Mutating a nanobody against a bacterial VOC domain protein

The target is a bacterial VOC domain-containing protein with this sequence: MQIRHVIIKVDDQDKALAFYTSVLGFRKSQDRPGRVRWLTVASPRGPKGVELVLESNAHAPARASQKALYDAVFPAAILSTKDIAAEYQRLKGLGVKFRGKPKKMGSSTFVFFDDTCGNYIVLLQSEP

The starting nanobody, numbered sequentially rather than by an antibody scheme, is: EVQLVESGGGLVQAGGSLRLSCVASGITYSSPWMAWYRQPPGNERDWVATIWGGSPEYADSVKGRFTVSRDNAKNTLYLQMNSLEPEDTATYYCWDVQRDIWGQGTLVTVSS

Co-folded model of the target and the binder:
Amino acid sequence: MQIRHVIIKVDDQDKALAFYTSVLGFRKSQDRPGRVRWLTVASPRGPKGVELVLESNAHAPARASQKALYDAVFPAAILSTKDIAAEYQRLKGLGVKFRGKPKKMGSSTFVFFDDTCGNYIVLLQSEP
Amino acid sequence: EVQLVESGGGLVQAGGSLRLSCVASGITYSSPWMAWYRQPPGNERDWVATIWGGSPEYADSVKGRFTVSRDNAKNTLYLQMNSLEPEDTATYYCWDVQRDIWGQGTLVTVSS
């Protein structure tokens, strides 16, 4: 078995698509309309064959769970970069809200940001 | 208001041990992501240890000598420091990563 699709709950799929593509730099991969819209994005930087599913939080349990995790600052995902200082400045210049500045923790440097879709995301540099 | 208070620092001879505590107050839930940092005199804060996801992680310089643990019932984070060396002299801080709050620090001085 392989990891192919990972689900992130979002409050508005059109807003989430715009954020994950135009702001984060992901590419739209699949977009199948219907009662349940199948919307995925992939990173041009890989890994190959792995996609994020931007899934609506329309169900009451999904909304309640997402809000509880957001309010407690549990990250919904960890996204990696090779240059967190450059990525932080780029995203900050695009209006992304961060929780403080990047901080070193062991061999890693990280910072939290708000994806505007009901989630906190960790931006991680795992290499010096 | 959430506050972190470190304690247990002091003067100790090389080869000795100390146990640091970090007590969190004003919280309604324990942060799962906590860390210890230290600031040697005249230097930047350096990472010492992290606890998250059930596995602690340590800086290479303290691995095997220091142990991080926690007691969620007391909202307390611990750092057990064994086989202390003069290079371990620093002010030690705990950090609640999710709330982005730091304690005031506790001074550890290791004499030769």

None of these binders has been made or tested, so every structure and binding effect is a prediction.

The first variant gives the binder glutamate in place of Ala35, serine in place of Thr50 and isoleucine in place of Arg99. The predicted effect is negative. In the starting design, Thr50 in CDR2 packs against the target's Met105, Ala35 in CDR1 grazes that methionine, and Arg99 in CDR3 brushes the target's own Arg99. The variant has no reliable bound arrangement to inspect, though a charge beside a greasy methionine is a plausible liability. The starting design remains the current lead.

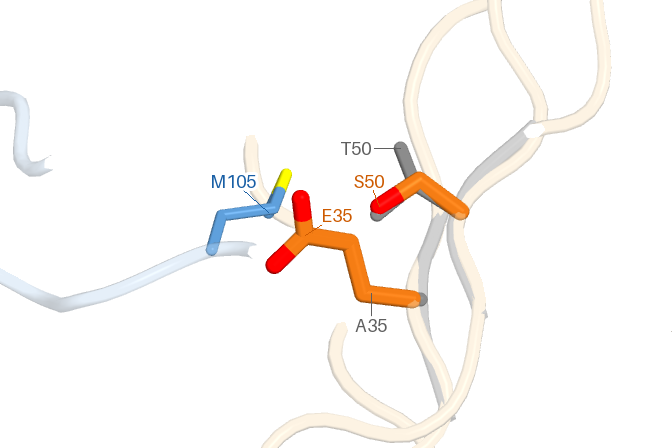
Ser50 and Glu35 near the target's Met105, with the variant laid onto the earlier pose; old side chains are gray, new ones orange and target residues blue. Here and below, any dashes link polar atoms that lie close in one sampled model; the text follows the consensus of the predictions, so the two can differ.

The next variant carries tyrosine in place of Thr50, alanine in place of Val97 and threonine in place of Asp100. It is predicted to destabilize the complex, and its position on the target is uncertain. Alanine offers less surface than the valine that rests on the target's Phe110, threonine cannot reproduce the aspartate's salt bridge to the target's Lys103, and tyrosine may crowd Met105. Any of these could contribute.

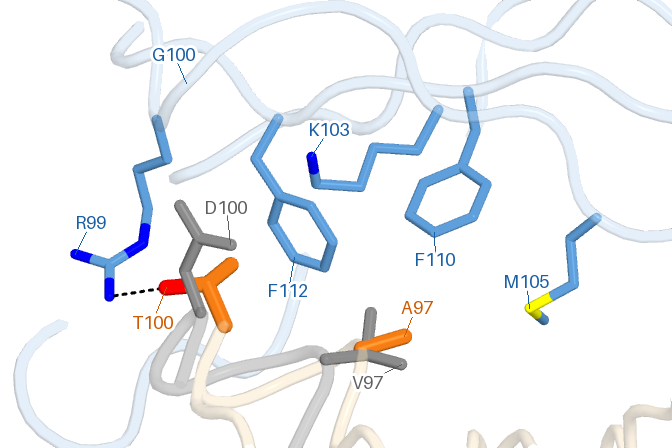
Alanine in place of Val97 and threonine in place of Asp100, with target residues including Lys103 and Phe110.

With alanine in place of Thr50 as the only mutation, predicted stability is essentially unchanged. Alanine still packs against the target's Met105, suggesting that the threonine hydroxyl is dispensable. The binder's Asp100 loses its salt bridge to Lys103 with no evident net cost. The starting design stays in the lead.

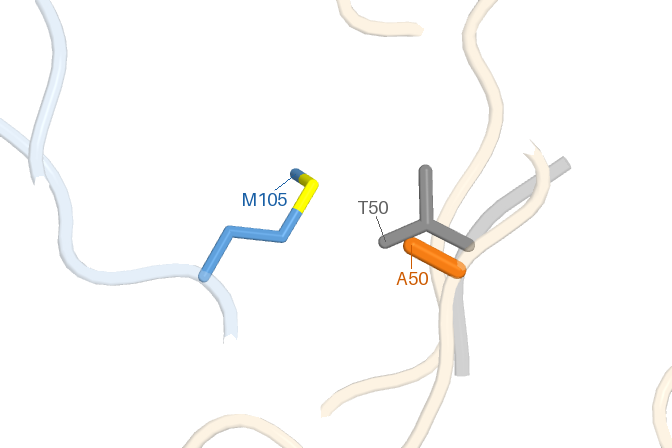
Alanine in place of Thr50, beside the target's Met105.

Another variant combines isoleucine in place of Pro32, lysine in place of Glu57 and leucine in place of Arg99. The predicted effect is strongly positive. Ile32 in CDR1 keeps the proline's contact with the target's Phe74, and the binder's Trp52 gains packing against the adjacent Pro75, although Tyr29 loses its hydrogen bond to the backbone of the target's Ala72. Leu99 only skims the target's Ala72 and Arg99, but it removes a positive charge near that arginine, which may ease repulsion. Position 57 has no steady contact before or after. The credit cannot be divided, and all three mutations pass into the new lead.

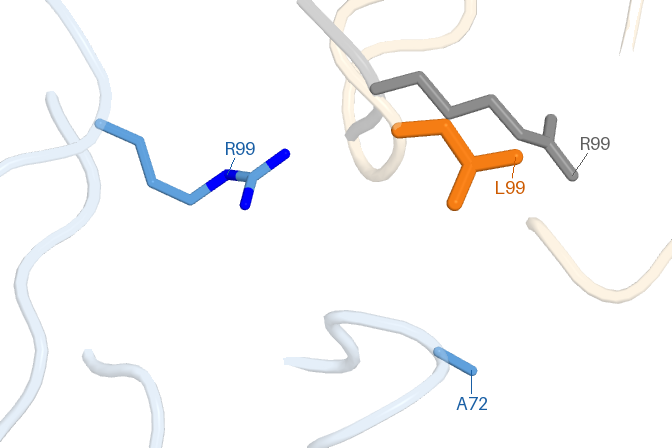
Leucine in place of the binder's Arg99, near the target's Ala72 and Arg99.

Leucine in place of Ile32, glycine in place of Gln98 and glycine in place of Asp100 are together predicted to destabilize the complex greatly. In the current lead, Gln98 in CDR3 hydrogen bonds to the backbone of the target's Ala72 and Val73, packs against Val73, and bonds through its own backbone to the target's Arg99. Asp100 by now only brushes that arginine. Glycine removes the glutamine side chain and may loosen the loop, while leucine changes the shape presented to Phe74. No dependable pose emerges to distinguish these effects.

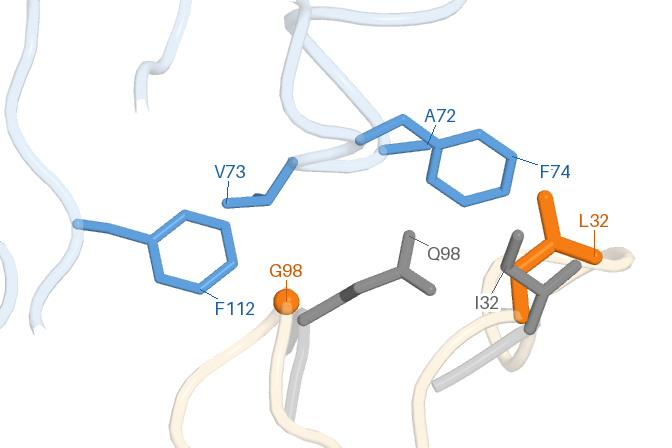
Glycine in place of Gln98 and leucine in place of Ile32, with the target's Ala72, Val73, Phe74 and Phe112.

For asparagine in place of Gln98 with isoleucine in place of Leu99, the predicted effect is strongly negative. Both mutations look conservative, yet the binder no longer docks convincingly. Asparagine keeps the amide but is one carbon shorter and may fall short of the target's backbone at Ala72 and Val73. Isoleucine branches closer to the main chain than leucine and could alter the loop's shape.

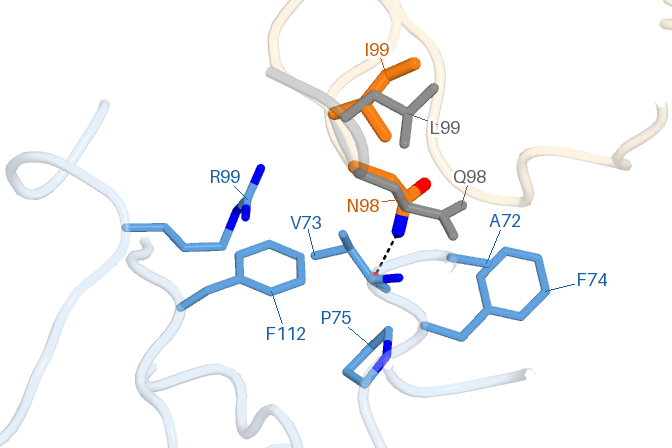
Asparagine in place of Gln98 and isoleucine in place of Leu99, with target residues including Ala72, Val73 and Arg99.

A variant with tryptophan in place of Val97 and glutamine in place of Leu99 is predicted to destabilize the complex severely. Where valine touches the target's Phe110, tryptophan also covers Phe112 and Val122, but the binder's Trp33 loses its packing on Met105, Phe110 and Phe112. Tyr29 recovers its hydrogen bond, Trp52 reaches Met105, and Gln99 merely grazes the target's Arg99. The new ring appears to compete with Trp33 for the same hydrophobic patch, showing how a larger side chain can gain contacts at a neighbor's expense.

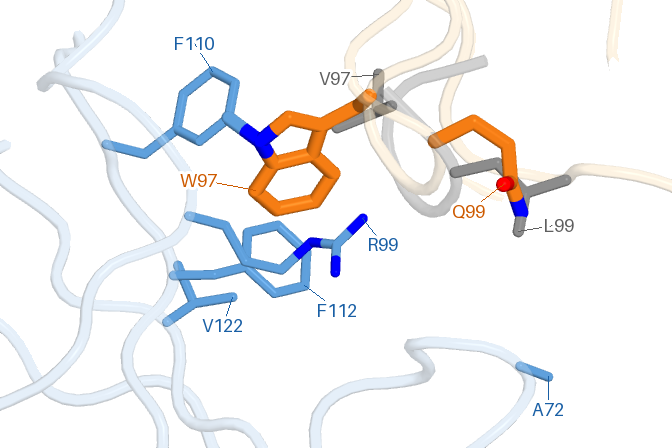
Tryptophan in place of Val97 and glutamine in place of Leu99, with target residues including Phe110, Phe112 and Val122.

Phenylalanine in place of Gln98, paired with isoleucine in place of Leu99, has a large negative predicted effect. An aromatic ring could in principle pack on the target's Val73, but it cannot supply the amide's hydrogen bonds to the backbone there. The pose is unresolved, and Ile99 may share the blame.

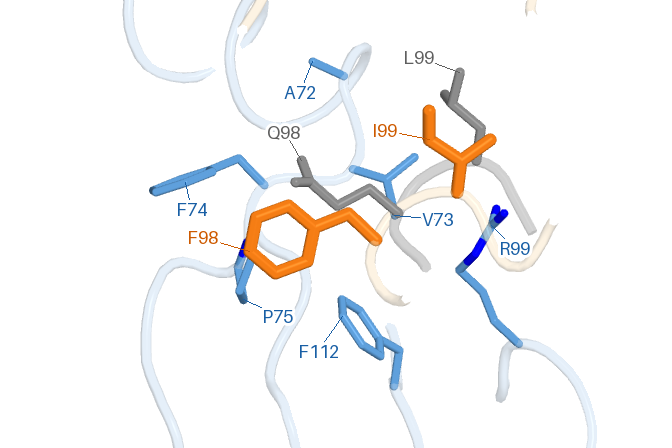
Phenylalanine in place of Gln98 and isoleucine in place of Leu99, with target residues including Ala72, Val73 and Arg99.

The next combination is tyrosine in place of Thr50, methionine in place of Gln98 and glutamate in place of Leu99. It is predicted to destabilize the complex sharply, leaving no credible pose. Methionine has roughly the reach of glutamine without its hydrogen bond donor, and tyrosine again puts bulk beside the target's Met105. Glutamate might seem a good partner for the target's Arg99, but any such attraction fails to rescue the variant.

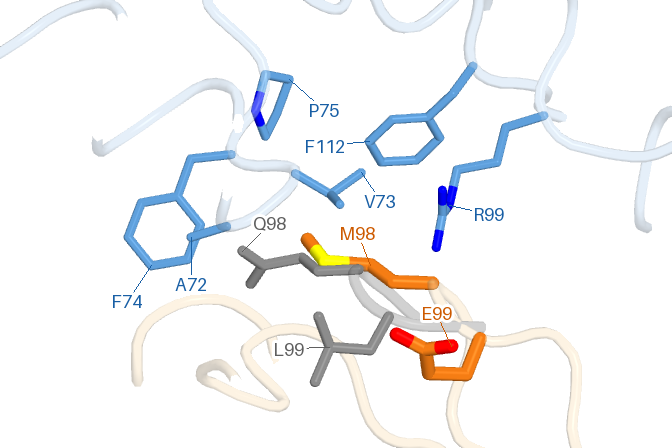
Methionine in place of Gln98 and glutamate in place of Leu99, with target residues including Ala72, Val73 and Arg99.

With leucine in place of Trp33, leucine in place of Gln98 and glutamate in place of Leu99, the predicted effect is strongly negative. In the current lead, Trp33 in CDR1 spreads across the target's Met105, Phe110, Phe112 and Val122, an area leucine is unlikely to cover. The polar anchor at position 98 disappears at the same time, which may help explain why the binder finds no well-defined placement.

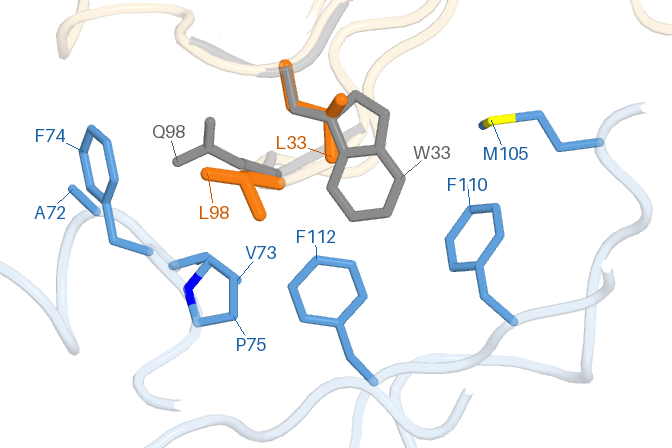
Leucine in place of both Gln98 and Trp33, laid onto the earlier pose, with target residues including Val73, Met105, Phe110 and Phe112.

Phenylalanine in place of Ile32, on its own, is predicted to destabilize the complex. The ring still packs against the target's Phe74, but the binder's Trp52 loses contact with Pro75. This single mutation shows a predicted preference for isoleucine, perhaps because its compact shape lets the neighboring loop settle against the target.

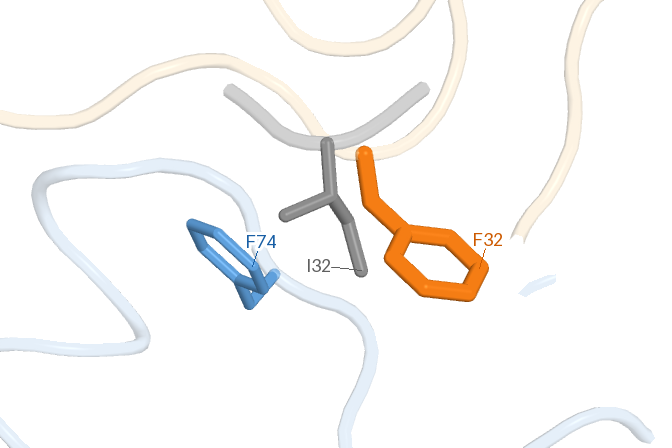
Phenylalanine in place of Ile32, against the target's Phe74.

The following variant has glycine in place of Ser30, proline in place of Ile32 and aspartate in place of Lys57. Its predicted effect is negative. Gly30 gives up the serine's light touch on the target's Phe74, and position 57 remains out of steady contact. Pro32 packs on Phe74, but Trp52 again leaves Pro75, consistent with Ile32 supporting that contact.

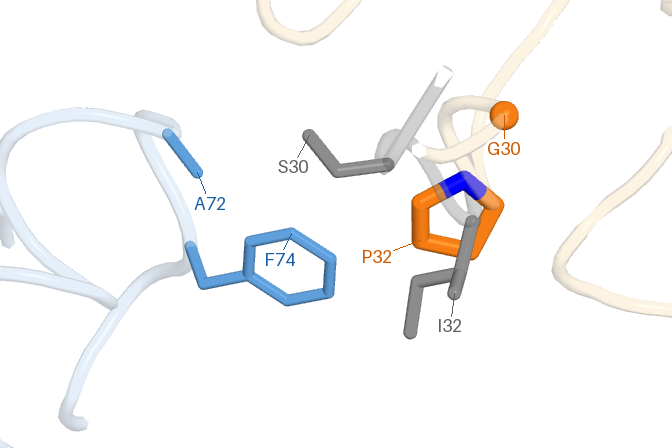
Proline in place of Ile32 and glycine in place of Ser30, near the target's Ala72 and Phe74.

Threonine in place of Tyr29, in CDR1, is predicted to stabilize the complex. The tyrosine has no steady target contact in the current lead, and neither does the threonine, so the contacts do not explain the gain. An effect on the loop's conformation is one possibility. Thr29 is carried forward in the new lead.

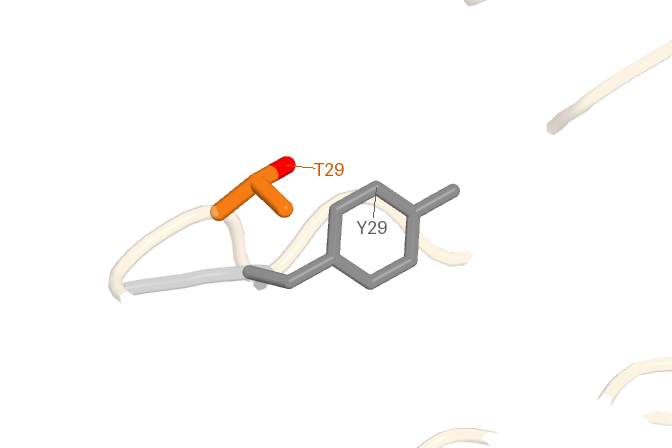
Threonine in place of Tyr29, with no target residue close enough to be drawn.

Combining valine in place of Ser30 with phenylalanine in place of Ile32 gives a strongly negative prediction. Serine skims the target's Ala72 and Phe74, whereas valine skims only Phe74. Phe32 still packs on Phe74, and the binder's Trp95 gains contact with Met105. These small shifts hardly account for so large a loss, although Phe32 is already unfavorable alone in the previous lead.

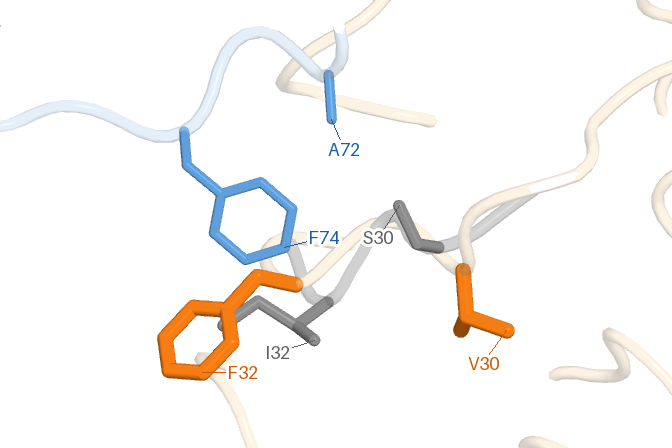
Phenylalanine in place of Ile32 and valine in place of Ser30, near the target's Ala72 and Phe74.

Glutamine in place of Thr50 and isoleucine in place of Asp100 are predicted to destabilize the complex greatly, and the bound geometry becomes uncertain. A long polar side chain may fit poorly against the target's Met105. Asp100 only grazes the target's Arg99, but exchanging it for a hydrophobic residue could still disturb CDR3.

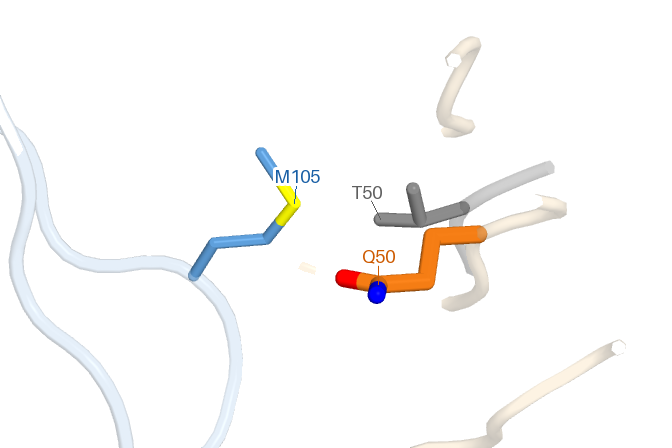
Glutamine in place of Thr50, beside the target's Met105.

Next come tyrosine in place of Thr29, proline in place of Ile32 and lysine in place of Leu99. The predicted effect is strongly negative, with no trustworthy pose. The first two mutations restore starting residues, giving up the favored threonine and the isoleucine that packs on the target's Phe74. Lysine returns a positive charge to the vicinity of the target's Arg99, where it may be repelled.

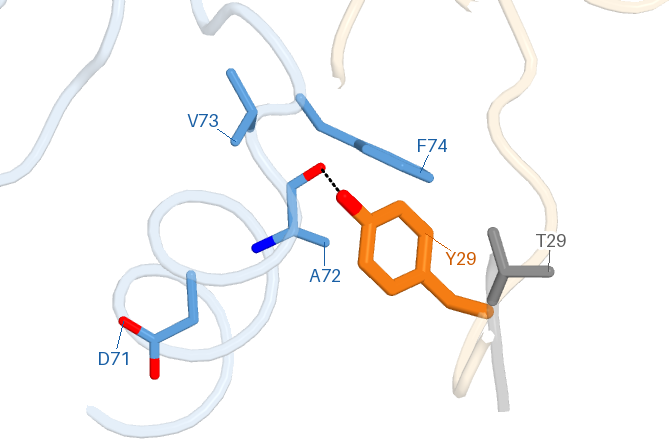
Tyrosine in place of Thr29, near the target's Asp71, Ala72, Val73 and Phe74.

A variant with tyrosine in place of Met34 and alanine in place of Thr50 is predicted to stabilize the complex. Ala50 preserves the packing on the target's Met105, while position 34 in CDR1 has no steady target contact with either side chain, so the contacts leave the gain unexplained. Ala50 alone is neutral in the starting design, which hints at an indirect role for Tyr34, but the background has since changed. Both mutations join the current lead.

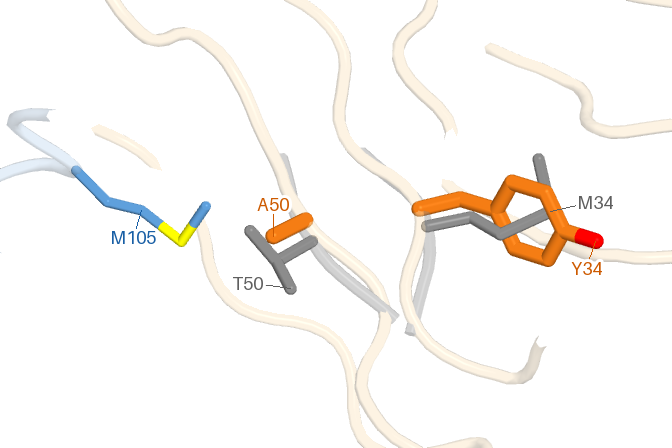
Alanine in place of Thr50 and tyrosine in place of Met34, with the target's Met105.

For asparagine in place of Ser30, phenylalanine in place of Ile32 and asparagine in place of Val97, the predicted effect is negative. Asn30 grazes the target's Ala72 and Phe74 as serine does, and Phe32 extends from Phe74 to Pro75. Asn97 trades the valine's packing on Phe110 for contact with Phe112 and a backbone hydrogen bond to the target's Arg99. The binder's Trp33, Trp47 and Trp52 pick up Lys103, Lys104 and Phe110, respectively. However, Ala50 leaves Met105, Trp95 leaves Phe110, and Gln98 loses its bond to Ala72. The binder appears to shift, and its new contacts seem not to repay those it loses.

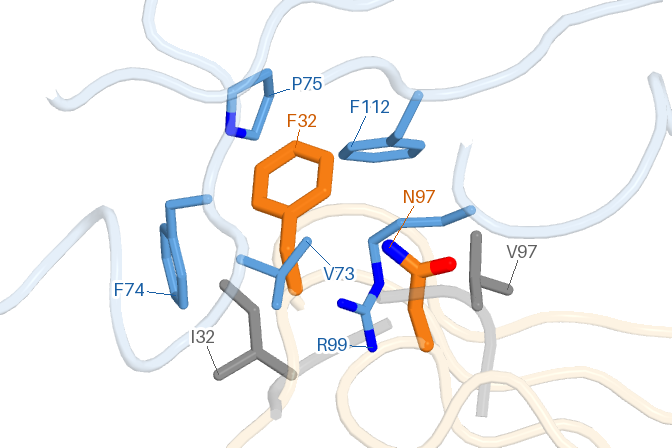
Phenylalanine in place of Ile32 and asparagine in place of Val97, with the old binder laid onto the new pose and target residues including Phe74, Pro75, Arg99 and Phe112.

Tyrosine in place of Ala35 together with phenylalanine in place of Leu99 is predicted to destabilize the complex severely. Ala35 only just reaches the target's Met105, and Leu99 only just reaches the target's Arg99. Light contact need not mean there is room for an aromatic ring, and crowding is a possible cause, though no reliable pose is available to confirm it.

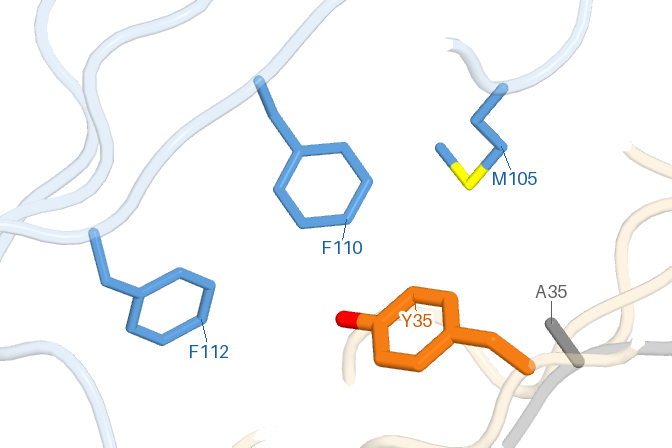
Tyrosine in place of Ala35, near the target's Met105, Phe110 and Phe112.

The best design overall is the lead that carries Thr29, Ile32, Tyr34, Ala50, Lys57 and Leu99. Its predicted effect relative to the start is strongly positive, and its interface is modelled with moderate confidence. Its sequence is: EVQLVESGGGLVQAGGSLRLSCVASGITTSSIWYAWYRQPPGNERDWVAAIWGGSPKYADSVKGRFTVSRDNAKNTLYLQMNSLEPEDTATYYCWDVQLDIWGQGTLVTVSS

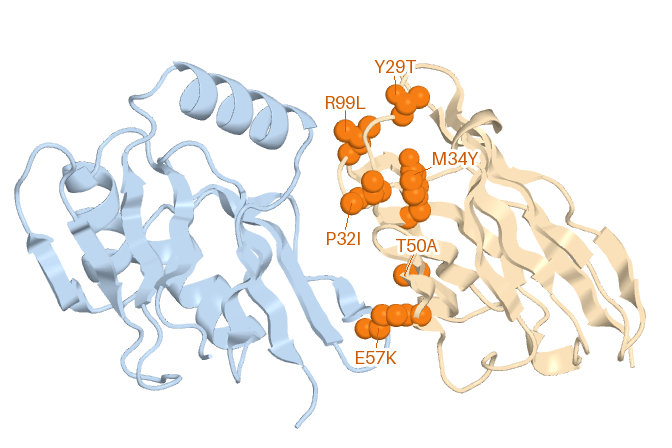
The whole final complex, with the target in pale blue, the binder in pale orange and the side chains that differ from the start as orange spheres.

The predictions favor a binder that covers the target's hydrophobic strand residues while holding on to the nearby backbone. The binder's Trp33 packs on Phe112, Val97 on Phe110, and Trp95 on Phe110 and Lys103. From the framework, Trp47 lies against Met105 and Gly106, and Tyr37 hydrogen bonds to the backbone of Lys104, although Tyr37, Trp47 and Trp95 are never varied. Gln98 provides a polar anchor to the backbone of Ala72 and Val73. Every variant that replaces it fares much worse in prediction, though each also carries other mutations.

Around these residues, the predictions favor modest side chains: isoleucine at binder position 32 against Phe74, alanine or threonine at 50 against Met105, alanine at 35, valine at 97, and leucine at 99 near the target's arginine. Thr29 and possibly Tyr34 help without steady contact. Phenylalanine at 32 is best avoided and, on the weaker evidence of combined mutations, so are bulk or charge at 35, large side chains at 50, a ring at 97 that displaces Trp33, and the loss of Trp33 or the Gln98 amide.